The target is a small primase-like protein from Thermoplasmatales archaeon E-plasma, or possibly one domain of it.

Target sequence: MQVPVLVEGNHDVEALREIGFKGHIIKINRGLSLDIFAEKIARNFPDVIILMDFDRKGKSIKERLVILLKSYGCNINGDLWDFIMKNYNIKSVEDIPWLVRKVLSDSEFGIKNRF

Starting nanobody (VHH), numbered sequentially along the chain: QVQLVESGGGLVRPGGSLRLSCAASGSLSSFNSLGWYRQAPGKQRELVARIYSSGRIYYADSVKGRFTISRDNAKNAVYLQMNSLKPEDTAVYYCNAVDRRDPDASYWGQGTQVTVSS

Predicted starting complex, target first:
């Protein structure tokens, strides 16, 4: 699998691993401007998934990255981010393991959607 | 270290064609992607086209339909066929290769001048 997930930090990586994600995860490089970071990502990957935090700061970073990555020819998938933001009240990717456990607990009684 | 050498630039009339070549010192299989950038005087370097190891290709909107990127693995070369050239295509064109094993490592050629003028 060659589609990486972009996240903000180490705790986000740990959270995704905890719920069983086995693919490629890339943290934002805080030593670079977003423009330089996005260009380096687009050089390596024609497609990415974005999972920034679900607060105002995370939304701002996501919006800037979407613009920059598209300008360098990289397709962005934000569907999971949009789904979580629309349907749940968590603030951080770090909280996703808790969310998954809650959803799985509810699904034992007929809830149909899962991560 | 990988070396990239561009060739094929020159002076051409508007509406004309040029074929740029980029020779790599090693196998193209060692790269995640290969691309062409250009930089006009007083402007920032911009991505023109990129071909990924998967075969996926990107073109900037300004060149779509006129330029074609391709590669020849046997010759360790990547090409940019430029048709219907316009004065705005005037720039130094650079070849770029992204290392498969180190995503922070990429290589640049010295550039080849393309001038579109009557």
């Amino acid at each position: 699998m060659q589609v990486p997930v972009l996240v903000e930090g180490n705790h986000d990586v740990e959270a995704l691993r905890e719920i069983g994600f086995k693919g490629h995860i890339i943290k934002i490089n805080r030593g670079l401007s977003l423009d330089i970071f996005a260009e380096k990502i687009a050089r390596n990957f024609p497609d990415v998934i974005i999972l920034m935090d679900f607060d105002r700061k995370g939304k701002s970073i996501k919006e800037r990255l979407v613009i920059l990555l598209k300008s360098y020819g990289c397709n962005i998938n934000g569907d999971l981010w949009d789904f979580i933001m629309k349907n749940y009240n968590i603030k951080s990717v770090e909280d996703i393991p808790w969310l998954v456990r809650k959803v799985l607990s509810d699904s034992e009684f007929g809830i149909k959607n899962r991560f | 270290q990988v070396q990239l050498v561009e060739s094929g630039g020159g002076l051409v009339r508007p509406g004309g064609s040029l074929r740029l070549s980029c020779a790599a010192s090693g196998s193209l299989s060692s790269f995640n992607s290969l691309g062409w950038y250009r930089q006009a005087p007083g402007k920032q370097r911009e991505l023109v086209a990129r071909i990924y190891s998967s075969g996926r290709i990107y073109y900037a909107d300004s060149v779509k339909g006129r330029f074609t990127i391709s590669r020849d693995n046997a010759k360790n070369a990547v090409y940019l066929q430029m048709n219907s050239l316009k004065p705005e295509d005037t720039a130094v064109y650079y070849c770029n290769a992204v290392d498969r094993r180190d995503p922070d490592a990429s290589y640049w050629g010295q550039g080849t001048q393309v001038t579109v003028s009557s």

All structures and effects on binding described here were predicted computationally, not measured.

## Design 1: Y58E

Y58E on the binder sent predicted binding far below that of the parent sequence. In CDR2, Y58 had packed against the target's Y72 and G73, whereas the glutamate variant could not be placed reliably on the target. A flexible, charged side chain was probably a poor replacement for a flat ring on this uncharged patch.

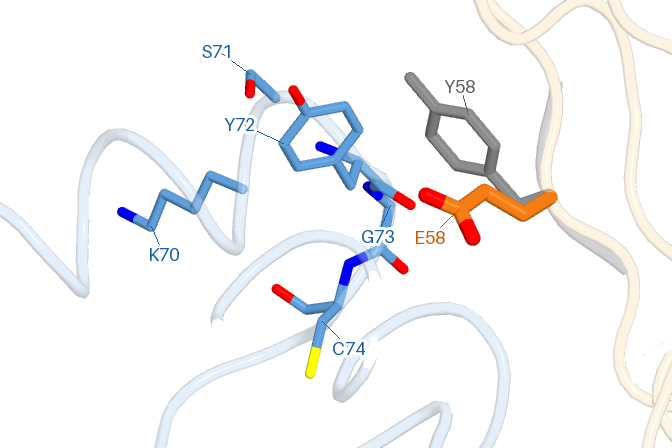
Y58E overlaid on the parent's pose near target S71, Y72 and G73, with the old side chain gray, the new one orange and target residues blue. The close-ups each come from a single predicted structure, whose polar contacts are dashed; some don't hold up in repeat predictions, and the text doesn't count them.

## Design 2: Y52F

The modelled interface after Y52F was plausibly less stable. Y52, in CDR2, had hydrogen-bonded to the target's A42 backbone and rested against N44, F45 and P46. Phenylalanine kept the ring but lacked the hydroxyl, and the docking became uncertain, suggesting that the polar group helped hold the ring in place.

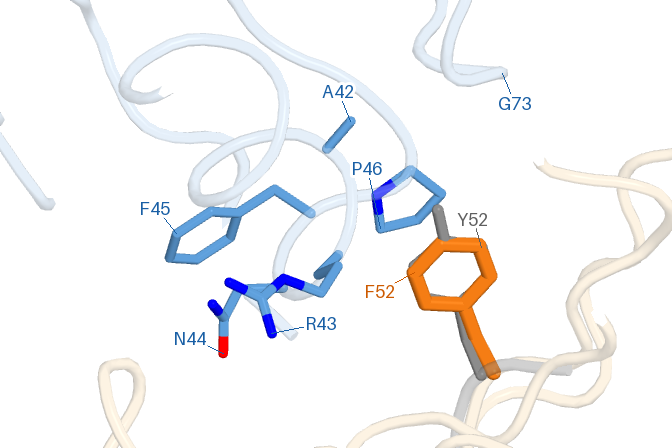
Y52F beside target A42, N44, F45 and P46.

## Design 3: V98E

V98E was predicted to bind worse than the parent sequence. V98, in CDR3, had packed against the target's R43. Glutamate might in principle have paired with that arginine, but no dependable complex emerged; the site may have had little room for a longer, charged group.

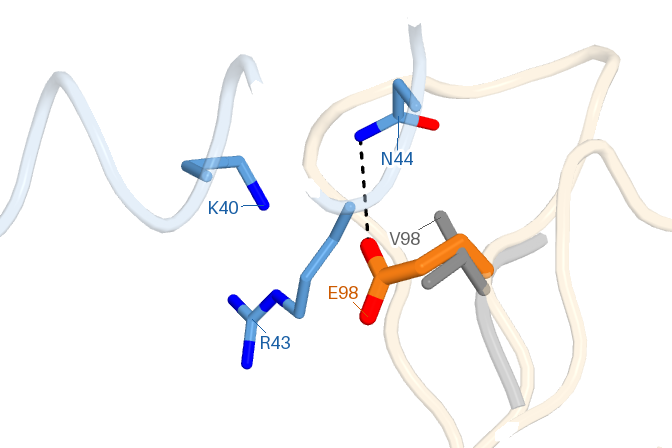
V98E near target K40, R43 and N44.

## Design 4: R56G

With R56G in place, the binder underperformed the parent sequence in the prediction. R56, in CDR2, had lain against the target's P46 and formed a salt bridge with D47. Glycine could supply neither interaction, which likely explains why the variant had no well-defined pose.

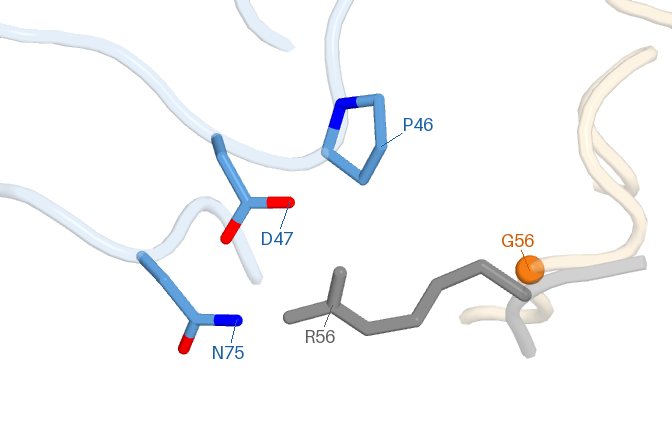
R56G beside target P46, D47 and N75.

## Design 5: Y52W

Predicted binding went up with Y52W. Like tyrosine, tryptophan hydrogen-bonded to the target's A42 backbone and packed on F45 and P46. It gave up packing on N44 but reached G73 and added a hydrogen bond to the R43 backbone. The indole probably suited the site by offering a broader ring while retaining a donor. Although binder R45 now sat near the like-charged target R43, Y52W was carried into the parent sequence.

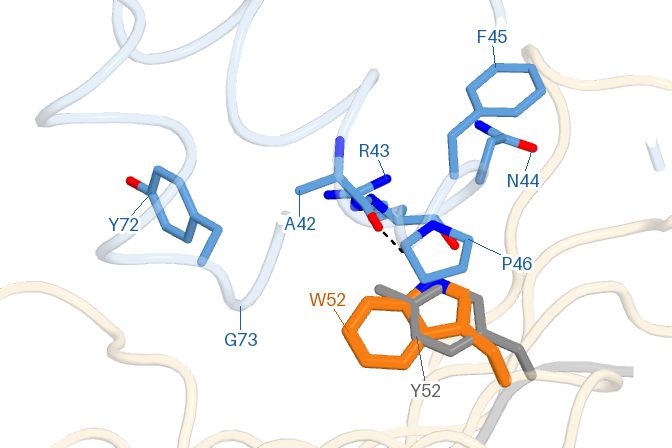
Y52W among target A42, R43, F45, P46 and G73.

## Design 6: S106N

S106N left predicted binding about level with the parent sequence. Serine and asparagine at this CDR3 position both hydrogen-bonded to the target's R43, so one small polar group appeared to stand in for another. A new salt bridge between binder D104 and target K40 brought no evident benefit, and the substitution was not kept.

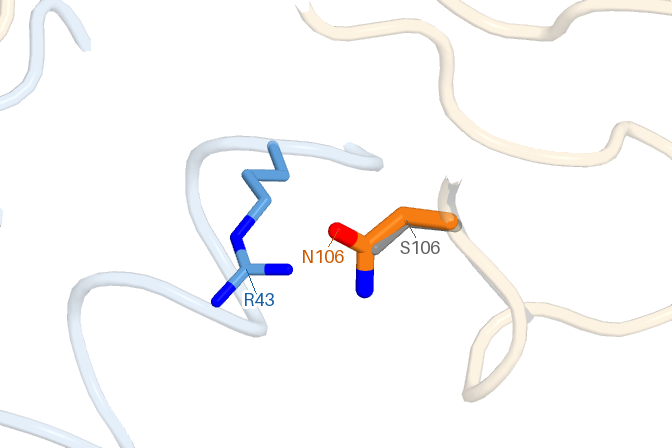
S106N beside target R43.

## Design 7: S33W

After S33W, the computed interface was plausibly far less stable. S33, in CDR1, had hydrogen-bonded to the backbone of target R43, and with tryptophan there the binder found no convincing placement. A serine that close to the target's main chain probably left no space for an indole.

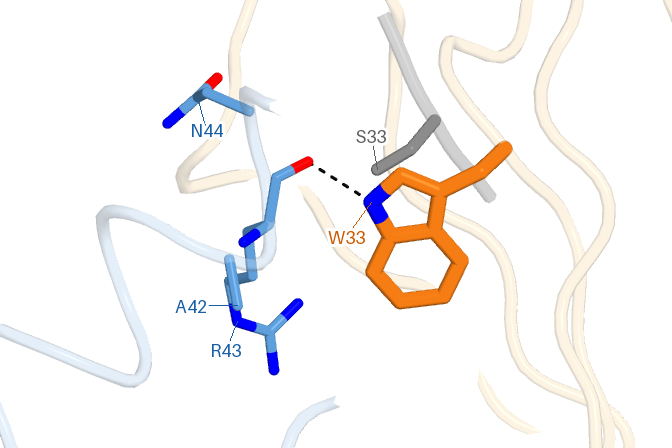
S33W near target A42, R43 and N44.

## Design 8: Y58N

Y58N came out far worse than the parent sequence in predicted binding. In that parent, Y58 hydrogen-bonded to the target's S71 backbone as well as packing on Y72 and G73. Asparagine bonded to the Y72 backbone instead and still touched G73, but no longer packed on Y72. As with glutamate, polarity apparently could not make up for the missing ring.

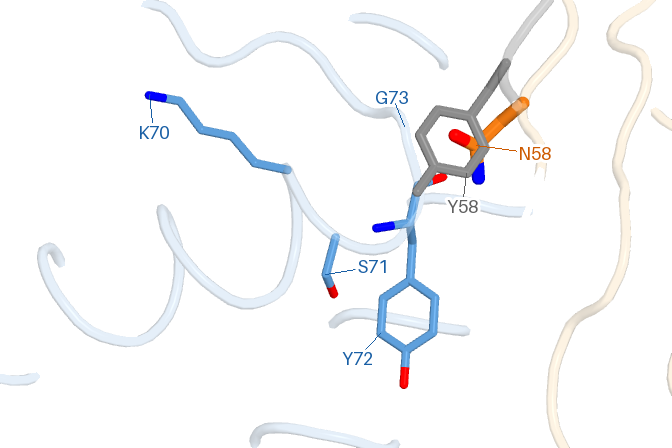
Y58N beside target S71, Y72 and G73.

## Design 9: W52Y+Y58H

Carrying W52Y+Y58H, the binder was predicted to underperform the parent sequence. The restored tyrosine at 52 kept the target's A42 backbone bond and P46 packing, but lost R43, F45 and G73. H58 preserved the contacts of Y58 and added a bond to the G73 backbone, while framework Y37 gained packing on target E39. The thinner contacts at 52 were the likelier cause, though this pair alone could not separate the substitutions.

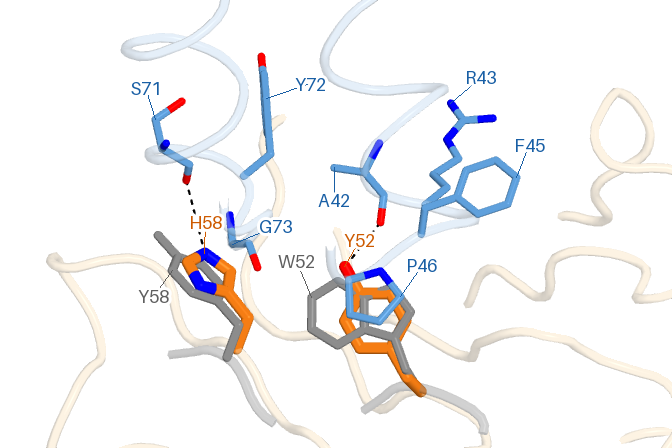
W52Y+Y58H with target A42, R43, F45, P46, S71, Y72 and G73.

## Design 10: R56G

When R56G was made in the W52 parent sequence, predicted binding fell steeply. Here R56 had hydrogen-bonded to the target's P46 and G73 backbones and to N75, packed on P46 and N75, and paired with D47. Glycine made no lasting contact, and binder W52 lost its packing on G73, hinting that the arginine also steadied its neighbour. Binder R45 was no longer close to target R43, but any relief of repulsion did not compensate.

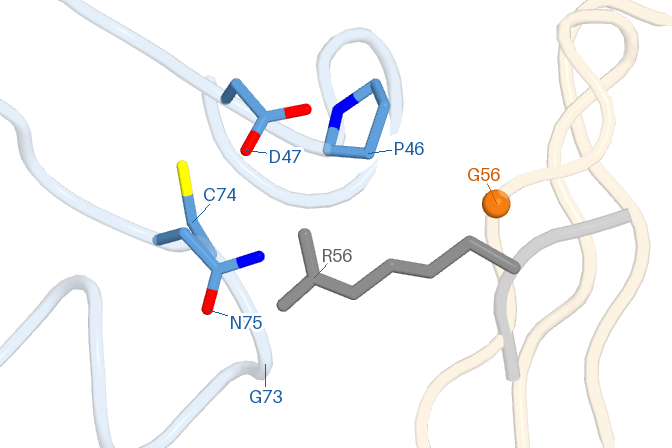
R56G beside target P46, D47, G73 and N75.

## Design 11: V98K+P103H

V98K+P103H on the binder lowered predicted binding sharply. In CDR3, V98 had packed on the target's R43, and the backbone of P103 had hydrogen-bonded to N44. The variant had no trustworthy pose. Lysine may have crowded or repelled R43, and losing proline may have loosened the loop, but neither effect was isolated.

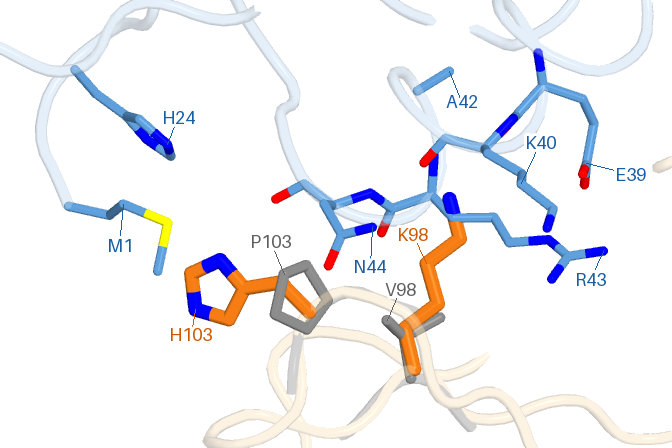
V98K+P103H overlaid on the parent's pose near target K40, R43 and N44.

## Design 12: S54N+S106G

The predicted interface after S54N+S106G was plausibly more stable. In CDR2, S54 had only grazed the target's P46, and N54 brushed M1, P46 and D47. In CDR3, G106 gave up the serine's hydrogen bond to target R43 and hardly met that residue, while binder W52 lost its bond to the R43 backbone. These contacts did not explain the gain, and neither substitution could be credited alone. Both entered the parent sequence.

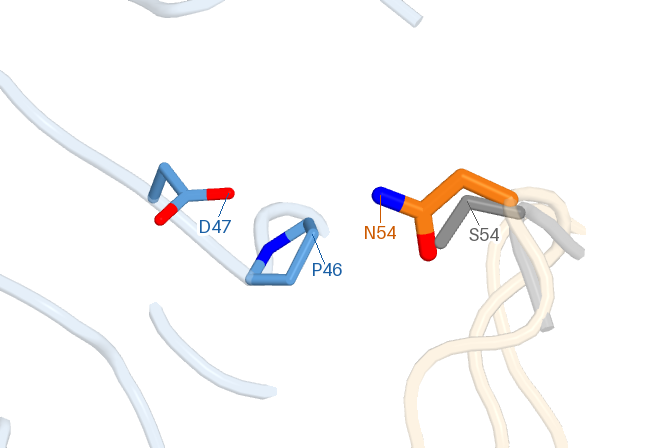
S54N near target P46 and D47.

## Design 13: S33H

S33H was computed to be far worse than the parent sequence. The serine's hydrogen bond to the target's R43 backbone gave way to an unresolved binding pose. Histidine can form hydrogen bonds, so this result, together with S33W, pointed to bulk as the likely problem.

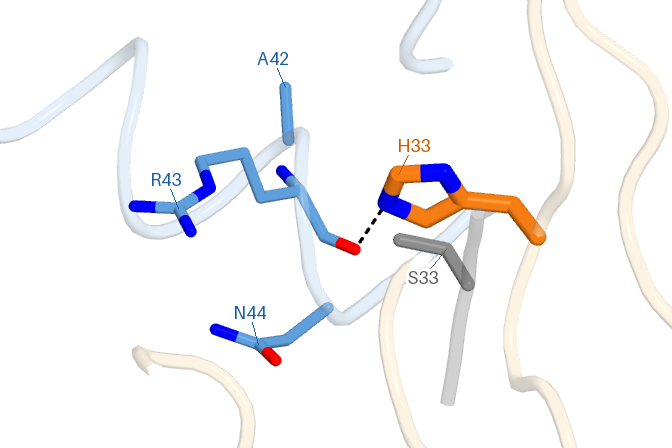
S33H near target A42, R43 and N44.

## Design 14: N32I

With N32I in place, the binder roughly matched the parent sequence in predicted binding. N32, in CDR1, had packed on the target's M1 and hydrogen-bonded to N44; isoleucine packed against both. Nonpolar contact seemed to offset the lost bond, and N32 was retained.

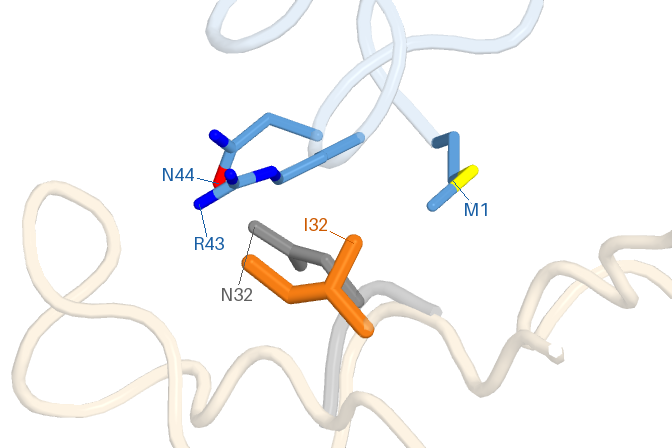
N32I beside target M1, R43 and N44.

## Design 15: W52I

Expected binding dropped a long way with W52I. W52 had covered the target's M1, F45, P46 and G73 and hydrogen-bonded to the A42 backbone, while the isoleucine variant could not be docked with confidence. Isoleucine had neither a flat ring nor a side-chain donor, and the series at 52 suggested that both mattered.

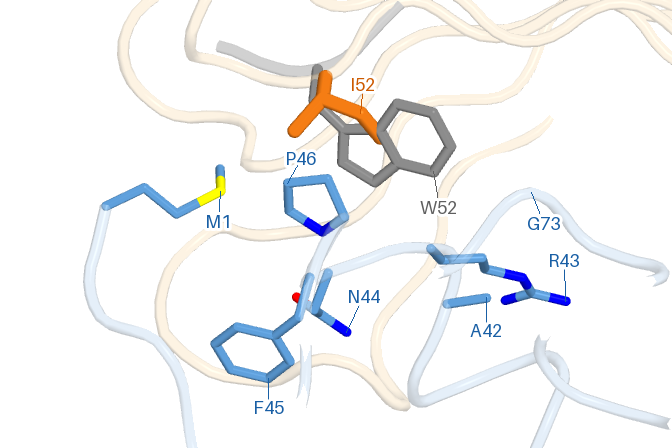
W52I overlaid on the parent's pose among target M1, A42, F45, P46 and G73.

## Design 16: S53H+R56W

S53H+R56W put predicted binding far below that of the parent sequence. In CDR2, S53 had only skimmed the target's M1, and H53 held no consistent contact. W56 still packed on target P46 and N75 but lacked the arginine's hydrogen bonds and its salt bridge to D47. Given the R56G results, that loss was the probable cause, although S53H may have contributed.

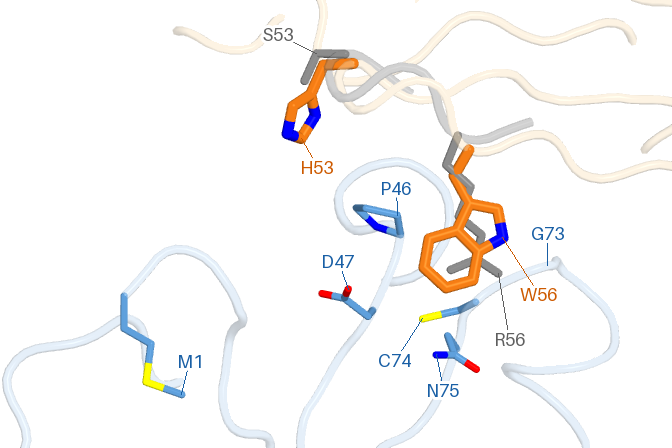
S53H+R56W near target M1, P46, D47, G73 and N75.

## Design 17: Y58H

After Y58H, the modelled interface was plausibly as stable as before. Histidine reproduced the tyrosine's bond to the target's S71 backbone and its packing on Y72 and G73, consistent with a need for a polar aromatic ring. This also implicated W52Y in the decline of design 9, albeit in a different parent sequence. Y58 was kept.

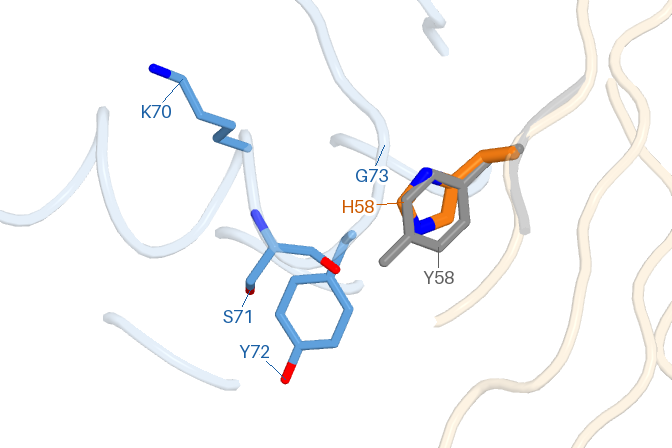
Y58H beside target S71, Y72 and G73.

## Design 18: V98A

V98A ranked above the parent sequence in predicted binding and was adopted. Alanine packed on the target's R43 just as valine had, so the contacts did not account for the improvement. A smaller side chain may have let R43 settle more comfortably, which would also fit the poorer results with glutamate and lysine.

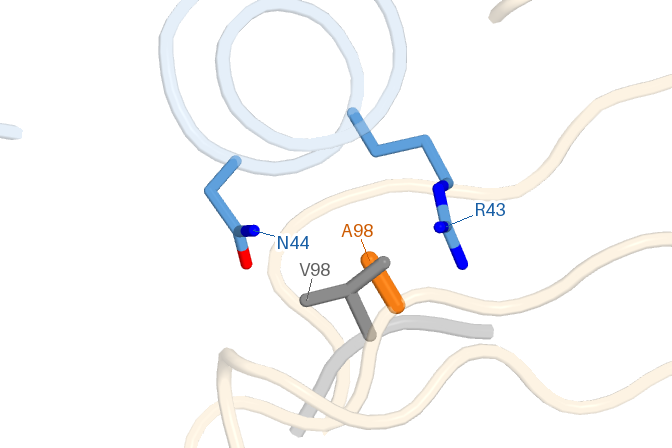
V98A beside target R43 and N44.

## The resulting binder

The best design carried Y52W+S54N+V98A+S106G. It was predicted to bind far better than the starting nanobody, with a confidently modelled interface.

Final sequence: QVQLVESGGGLVRPGGSLRLSCAASGSLSSFNSLGWYRQAPGKQRELVARIWSNGRIYYADSVKGRFTISRDNAKNAVYLQMNSLKPEDTAVYYCNAADRRDPDAGYWGQGTQVTVSS

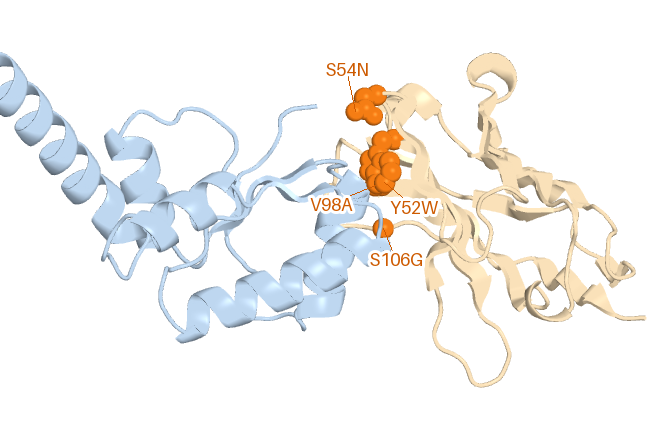
The whole final complex, with the target pale blue, the binder pale orange and the side chains that differ from the start as orange spheres.

The predictions favored an interface carried by CDR2. Binder position 52 did best with a broad aromatic bearing a donor, tryptophan over tyrosine, covering target P46 and G73 and bonding to the A42 backbone. Position 56 favored arginine, which paired with target D47 and hydrogen-bonded to N75 and the nearby backbone. Position 58 needed a polar ring, tyrosine or histidine, against target Y72 and G73.

Around the target's R43, the predictions favored small binder residues: serine at 33 and alanine at 98. Positions 32 and 106 were more permissive, and N54 and G106 were supported only as a pair. Binder Y37 on target E39, L47 on Y72, R50 on R43, and the P103 and D104 backbones on N44 and K40 completed the modelled interface, though none was varied alone. The changes to avoid, on these predictions, were bulk at 33, long charged side chains at 98, loss of the donor at 52 or the ring at 58, and removal of R56.